Mutations in an antibody Fv directed at a DUF1830 domain-containing protein

The antibody covers a surface of a Chroococcaceae DUF1830 domain-containing protein made up of one face of a helix near the C-terminus and an adjoining patch of strands. The helix mixes hydrophobic, polar and charged side chains, while the strands present methionine and aromatic rings.

Target sequence: MDFPDDFQPRQIVYLENNNQRLYAEVIQVVDSRQMCWVRPLILVTFPSDPSVTFEQLPSVTDLRSTADLFWHSTLFRPALDTEVIPFLVGQTATEPSVETNPIDIAQLNQFVRRVWQAYQDAQRVKFES

Starting Fv: VH: EVQLVESGGGLIQPGGSLRLSCAASGLEIEYYDMHWVRQAPGKGLEWVSVLWNEGTTHYADSVKGRFTISRNNSKNTLYLQMNSLRAEDTAIYYCARSILFIIDSWGQGTLVTVSS VL: DIQMTQSPSSVSASVGDRVTITCRASQGISIWLAWYQQKPGKAPQLLIYAASVLHSGVPPRFSGSGSGTDFTLTITSLQPEDFASYYCQQYDVLGPYTFGGGTKVEIK

Folding the sequences together gives this model.
């Protein structure tokens, strides 16, 4: 139930919305505020129709050069390194690590906005009903 | 270096219309959330509108139905079309960019004065 | 809309002083609060986001704290370039963003 007690720096975690997962590395946990500081690694988009897809292959966006996220620790789920390593091996650093790709930033922004809105909508339902 | 340069401000009578422009350099506005924020003379900041990077918009209630935010990606320019202007719309209008919802870059502003 | 009440509206201070500015939200906004500095005749500039995280290039004499409804900006040793207006801004609700009324820090 309480995710902040389980998370440690360098642990891999994810946020999920629909058929997408944002995998990130924990940089710091702020227990008193139920927040954690994470560094995005990859955004994985799984095929939405399982009947036509095999493991060809979730779409992967490398987010390591984008921006850190400070977010509610309760919304993250723990991930095994083995969930992420296959995607990272296929995404060897082909770009300069210091330059940010604006398309990748846009994808991060859009995903986090969707998670944010879903979280806010859930809070409103709790207080309105 | 990110630069946002607003233009198109001026003196207009109540009920008039005016179109503000914000020319961007050092960033491609297509990929960012873009905002207009205003500041009446001697007063605080008031958020006006956002154009989310995927193309949807949101407006402050005080301007909804009168103002329209838009962009031209090939010109790398953000716009604010202001119709049915009122005296209370008098302000410096700033163009701004946000990343992860945090406004981190501002233009220098352009003054709009609405008076009879 | 979330109302942001900022105090004081102005403060007179000397170089080297410690200045504290408070900001209160009309409802809980977690840590989703930013602070901006605006020098006379200039555009605002981001100082702090997520209540306590310094924006790149911001001197460590600036600090932010708080969560929920009550937030504080502290300048621990005021410098001549710090005489400006300061605004808090919530971004918990992503439309409309709302700003505090501002605090003007003036030379005593």
């Amino acid at each position: 139930m309480d995710f902040p007690d389980d998370f440690q720096p360098r642990q891999i975690v994810y946020l999920e919305n629909n058929n997408q997962r944002l995998y990130a590395e924990v940089i710091q946990v702020v227990d008193s505020r139920q927040m954690c500081w994470v560094r995005p690694l990859i955004l994985v988009t799984f095929p939405s129709d399982p009947s036509v897809t095999f493991e060809q292959l979730p779409s992967v966006t490398d987010l390591r050069s984008t921006a850190d996220l400070f977010w509610h620790s309760t919304l993250f789920r723990p991930a095994l390194d083995t969930e992420v390593i296959p995607f990272l091996v296929g995404q060897t650093a082909t770009e300069p690590s210091v330059e940010t790709n604006p398309i990748d930033i846009a994808q991060l922004n859009q995903f986090v906005r969707r998670v944010w809105q879903a979280y806010q909508d859930a809070q409103r339902v709790k207080f309105e009903s | 270096e990110v630069q946002l340069v607003e233009s198109g401000g001026g003196l207009i009578q109540p009920g008039g219309s005016l179109r503000l422009s914000c020319a961007a350099s050092g960033l491609e506005i297509e990929y960012y959330d873009m905002h207009w924020v205003r500041q009446a003379p001697g007063k605080g900041l008031e958020w006006v509108s956002v154009l989310w990077n995927e193309g949807t918009t949101h407006y402050a209630d005080s301007v909804k139905g009168r103002f329209t935010i838009s962009r031209n990606n090939s010109k790398n320019t953000l716009y604010l079309q202001m119709n049915s202007l009122r005296a209370e719309d008098t302000a410096i209008y700033y163009c701004a960019r946000s990343i992860l919802f945090i406004i981190d870059s501002w233009g220098q502003g352009t003054l709009v004065t609405v008076s009879s | 809309d979330i109302q942001m009440t900022q105090s004081p509206s102005s403060v007179s201070a000397s170089v080297g002083d410690r200045v504290t500015i408070t900001c209160r939200a009309s409802q809980g906004i977690s840590i989703w609060l930013a602070w901006y500095q605006q020098k006379p005749g200039k555009a605002p500039q981001l100082l702090i986001y997520a209540a306590s995280v310094l924006h790149s290039g911001v001197p460590p004499r600036f600090s932010g704290s708080g969560s929920g409804t009550d937030f504080t900006l502290t300048i621990t040793s005021l410098q001549p370039e710090d005489f400006a207006s300061y605004y808090c801004q919530q971004y918990d609700v992503l439309g409309p963003y709302t700003f505090g009324g501002g605090t003007k820090v003036e030379i005593k």

Numbering is sequential along each chain, and antibody residues are labelled heavy or light. Initially, the heavy chain follows the target helix from Pro102 to Trp116, and the light chain covers target Met35, Trp37, Phe70, Trp71, Trp116 and Gln120. All structures and effects on binding are computed, not measured. Each candidate is built from, and compared with, the current lead, at first the starting Fv.

(1) Light Tyr91Lys lowers predicted affinity and is not kept. The CDR-L3 tyrosine lies against target Trp116, whereas the lysine variant cannot be placed reliably. A flexible, charged side chain is plausibly a poor substitute for an aromatic ring beside an indole.

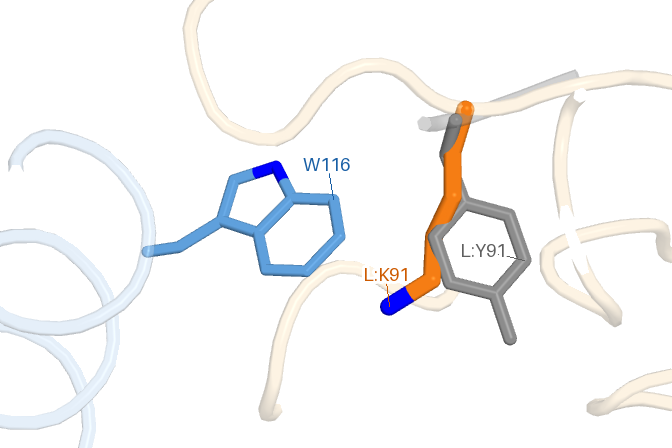
Light Tyr91Lys beside target Trp116, with the old side chain in gray, the new one in orange and the target in blue. Each close-up shows one of several predicted models, with close polar atoms joined by dashes; the text follows the consensus of the predictions, so the two can differ.

(2) Heavy Thr56Gly is predicted to stabilize the complex, and this candidate becomes the current lead. Neither residue at this CDR-H2 position keeps a consistent contact with the target. Elsewhere, packing is lost between heavy Leu100 and target Asn109, and between light Trp32 and target Phe70. The contacts do not explain the gain, although glycine might ease the loop's backbone geometry.

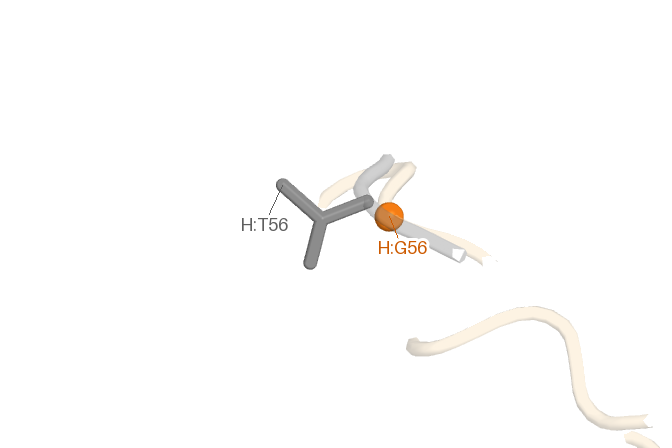
Heavy Thr56Gly, with no target residue near enough to be drawn.

(3) With light Val93Pro, predicted affinity is much higher, and the mutation is carried forward. Valine has no persistent target contact here, but proline rests against target Trp71 and Trp116, and its backbone hydrogen-bonds to target Arg113. The rigid ring may hold CDR-L3 in a shape that suits this site. Other contacts shift too: heavy Glu54 now packs against target Arg113, heavy Leu100 exchanges target Val112 for Ala67 and Asn109, and light Gly66 loses a backbone hydrogen bond to target Arg33.

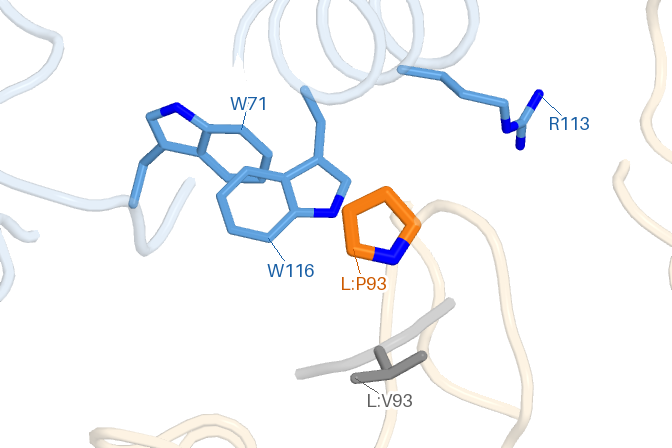
Light Val93Pro with target Trp71, Arg113 and Trp116, the previous antibody superposed on the new pose.

(4) Light Ser30Gly raises predicted affinity and joins the current lead. Serine in CDR-L1 packs against target Met35, while glycine only grazes target Asp31 and Met35. New packing appears between light Ser67 and target Asp31, and between light Pro93 and target Arg113. Removing the side chain may therefore let other parts of the light chain settle closer.

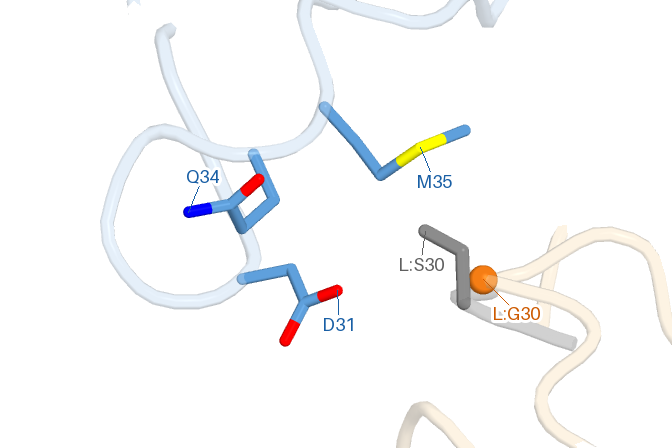
Light Ser30Gly near target Asp31, Gln34 and Met35.

(5) Light Pro93Phe is predicted to destabilize the complex strongly, so proline stays. Phenylalanine still meets target Trp71 and Trp116, but gives up both the packing and the backbone hydrogen bond with target Arg113. Light Trp32 and Tyr49 also lose interactions with target Phe70. A larger hydrophobic ring apparently cannot replace the backbone shape that proline supplies.

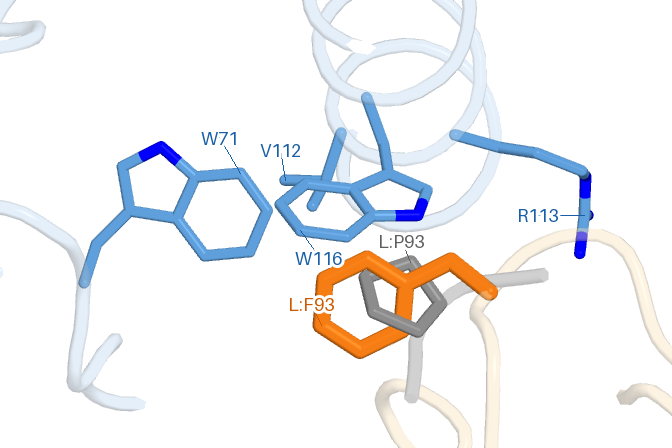
Light Pro93Phe among target Trp71, Val112, Arg113 and Trp116.

(6) For heavy Asp33Pro, predicted affinity is much lower, and the candidate is dropped. The CDR-H1 aspartate forms a hydrogen bond with target Asn109 and a salt bridge with target Arg113. No dependable pose emerges for the variant. Proline's side chain can make neither interaction and may also distort the loop, and either effect could account for the loss.

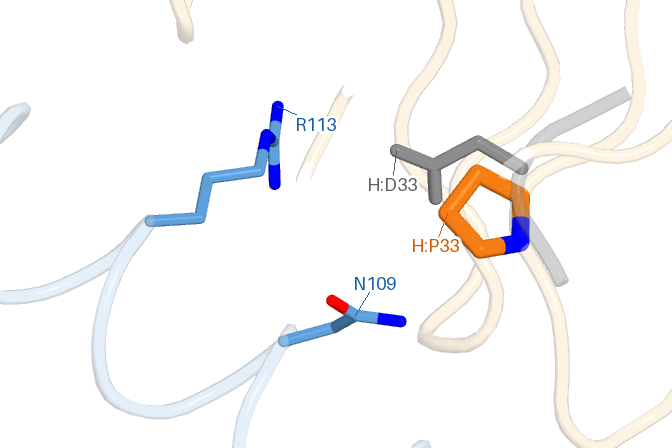
Heavy Asp33Pro with target Asn109 and Arg113.

(7) Heavy Phe101Leu sharply reduces predicted affinity and is discarded. The CDR-H3 phenylalanine lies across target Asn109, Val112 and Arg113, while leucine maintains no contact. Light Pro93 also loses its packing and hydrogen bond with target Arg113. Hydrophobicity alone seems insufficient here, with the reach and flat face of the ring probably needed to meet the helix.

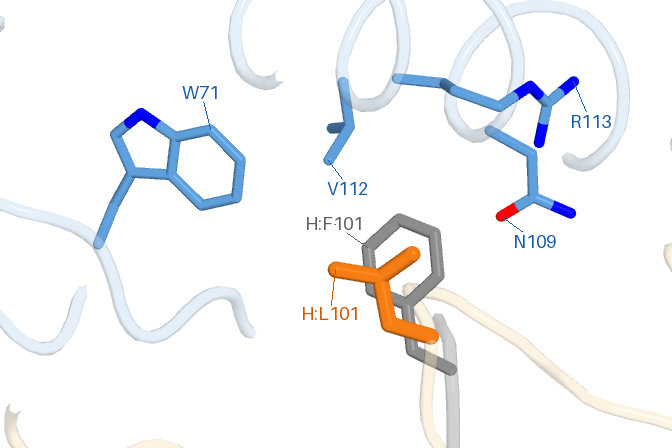
Heavy Phe101Leu with target Trp71, Asn109, Val112 and Arg113.

(8) Heavy Leu100Asn is predicted to destabilize the complex greatly, leaving the current lead in place. This CDR-H3 leucine sits against target Ala67, Leu108 and Asn109, with a hydrogen bond from its backbone to the last of these. The variant's pose is uncertain, so its contacts are unknown. Asparagine is similar in size, but burying its amide among largely nonpolar neighbours is likely to be costly.

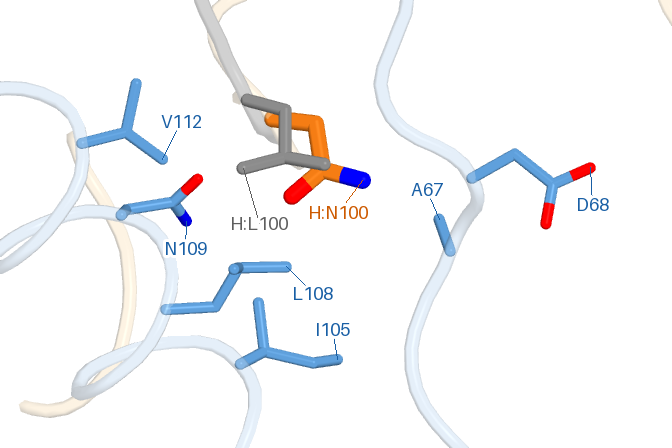
Heavy Leu100Asn amid target Ala67, Asp68, Ile105, Leu108, Asn109 and Val112.

(9) Heavy Asn53Gln leaves predicted affinity about the same and is not adopted. Asparagine in CDR-H2 contacts target Ala106 and Gln110 and hydrogen-bonds to the Ala106 backbone. The longer glutamine still touches target Ala106 but bonds to Gln110 instead, while light Pro93 loses its packing with target Arg113. One polar interaction appears to stand in for another.

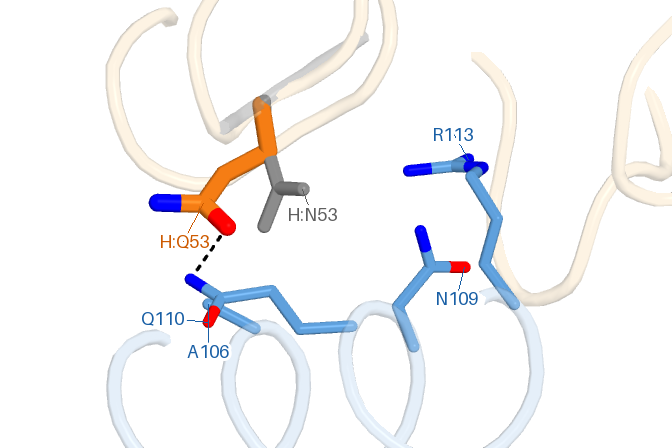
Heavy Asn53Gln alongside target Ala106, Asn109, Gln110 and Arg113.

(10) The reversion light Pro93Val gives much lower predicted affinity and is rejected. In this background, valine packs against target Trp71, Arg113 and Trp116, as proline does, but lacks the backbone hydrogen bond to Arg113. Heavy Phe101 also loses contact with target Asn109, and light Ser67 with target Asp31. This suggests that backbone geometry matters beyond simply touching the same residues.

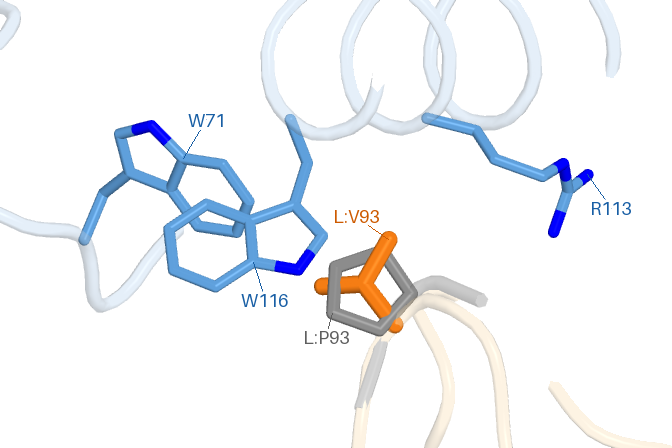
Light Pro93Val with target Trp71, Arg113 and Trp116.

(11) For light Pro93Ser, a large destabilization of the complex is predicted, and the current lead is retained. Serine makes no lasting target contact. Heavy Phe101 and light Tyr91 now meet target Trp116, while heavy Leu100 and Phe101 stop packing against target Asn109. Like phenylalanine and valine, serine lacks the backbone hydrogen bond, consistent with a conformational role for proline.

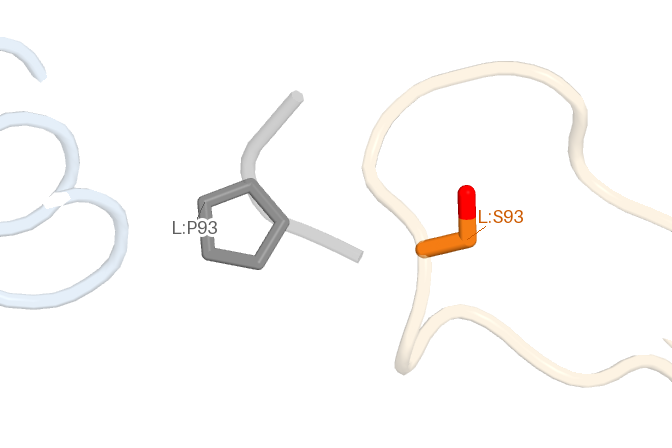
Light Pro93Ser, with the previous antibody superposed on the new pose and no target residue close enough to be drawn.

(12) With heavy Asn53Thr, predicted affinity is essentially unchanged, so asparagine remains. Threonine hydrogen-bonds to target Gln110, giving up the packing against Ala106 and Gln110 and the bond to the Ala106 backbone. Together with the glutamine result, this suggests that the position accepts various polar side chains able to hydrogen-bond to the helix.

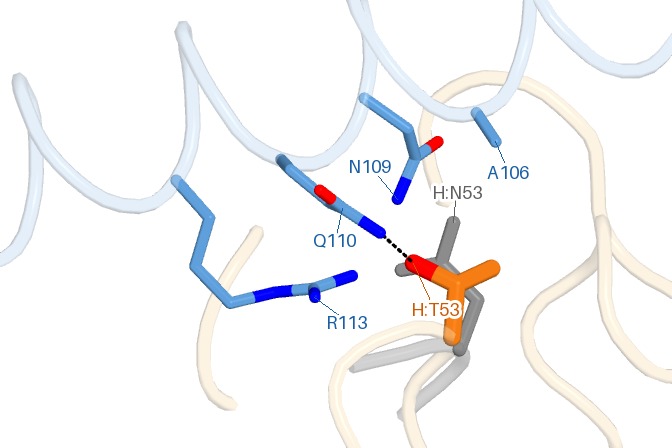
Heavy Asn53Thr alongside target Ala106, Asn109, Gln110 and Arg113.

(13) Heavy Tyr31Phe is predicted neither to stabilize nor to destabilize the complex appreciably, and is not carried forward. Both rings at this CDR-H1 position cover target Pro102, Ile103 and Ala106. The tyrosine hydroxyl seems dispensable on this nonpolar end of the helix.

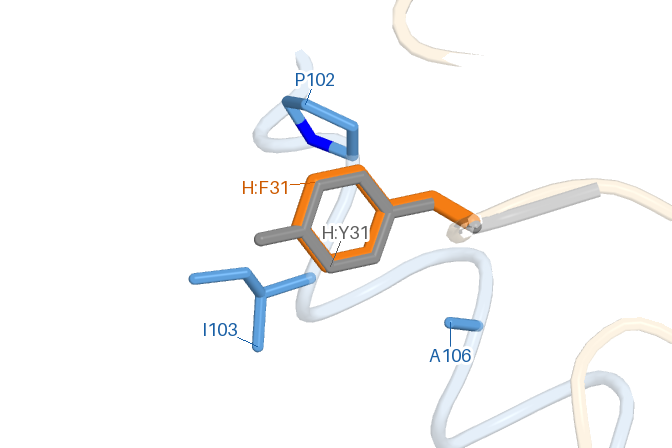
Heavy Tyr31Phe with target Pro102, Ile103 and Ala106.

(14) Heavy Ile99Ser has lower predicted affinity and is set aside. Either residue at this CDR-H3 position only brushes target Ile105 and Asn109, so direct contacts do not explain the result. However, heavy Tyr32 loses contact with target Pro102, heavy Asn53 its hydrogen bond to target Ala106, and light Pro93 its packing with target Arg113. Isoleucine may support the surrounding loops from within the antibody.

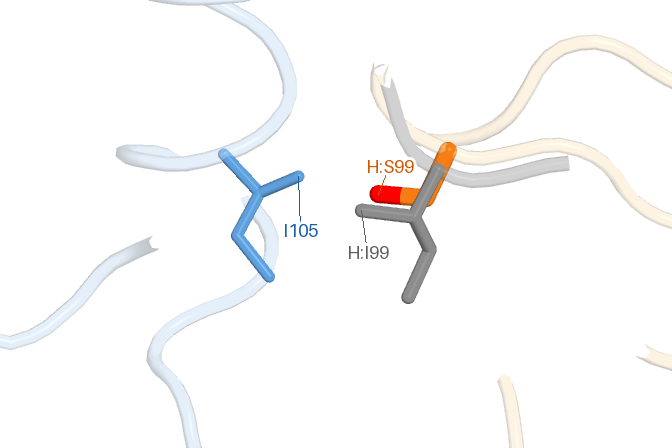
Heavy Ile99Ser near target Ile105.

The best design overall is candidate 4, which combines heavy Thr56Gly, light Val93Pro and light Ser30Gly. Its predicted affinity is much higher than that of the starting Fv, and its interface is modelled with confidence.

Final Fv: VH: EVQLVESGGGLIQPGGSLRLSCAASGLEIEYYDMHWVRQAPGKGLEWVSVLWNEGGTHYADSVKGRFTISRNNSKNTLYLQMNSLRAEDTAIYYCARSILFIIDSWGQGTLVTVSS VL: DIQMTQSPSSVSASVGDRVTITCRASQGIGIWLAWYQQKPGKAPQLLIYAASVLHSGVPPRFSGSGSGTDFTLTITSLQPEDFASYYCQQYDPLGPYTFGGGTKVEIK

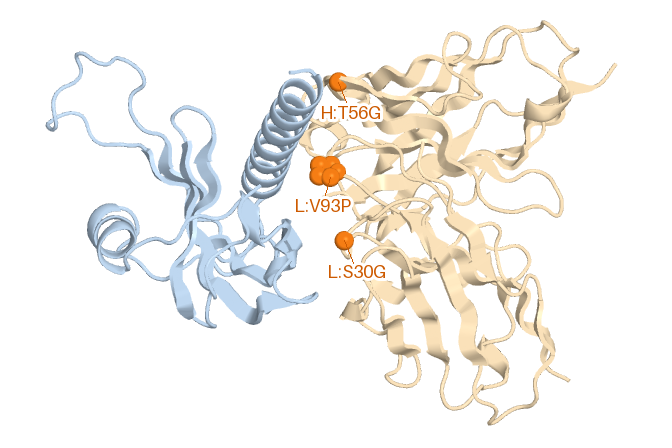
The final complex, with the target in pale blue, the antibody in pale orange and the mutated positions as orange spheres.

The predictions favor a binder that surrounds target Asn109, Arg113 and Trp116. On the heavy chain, this means an acidic residue at 33, which pairs with target Arg113 alongside heavy Glu54, a nonpolar side chain at 100, and an aromatic ring at 101. On the light chain, proline at 93 is strongly preferred, meeting target Trp71 and Trp116 while its backbone bonds to Arg113. Light Ile31 and Trp32 cover the strand patch around target Met35 and Phe70, although neither is varied here.

Glycine is favored at light 30 and heavy 56 despite little or no direct contact. Heavy 31 accepts tyrosine or phenylalanine, and heavy 53 accepts asparagine, glutamine or threonine. The predictions argue against replacing light Pro93, putting proline at heavy 33, reducing heavy Phe101 to leucine, or introducing small polar residues at heavy 99 or 100 or lysine at light 91.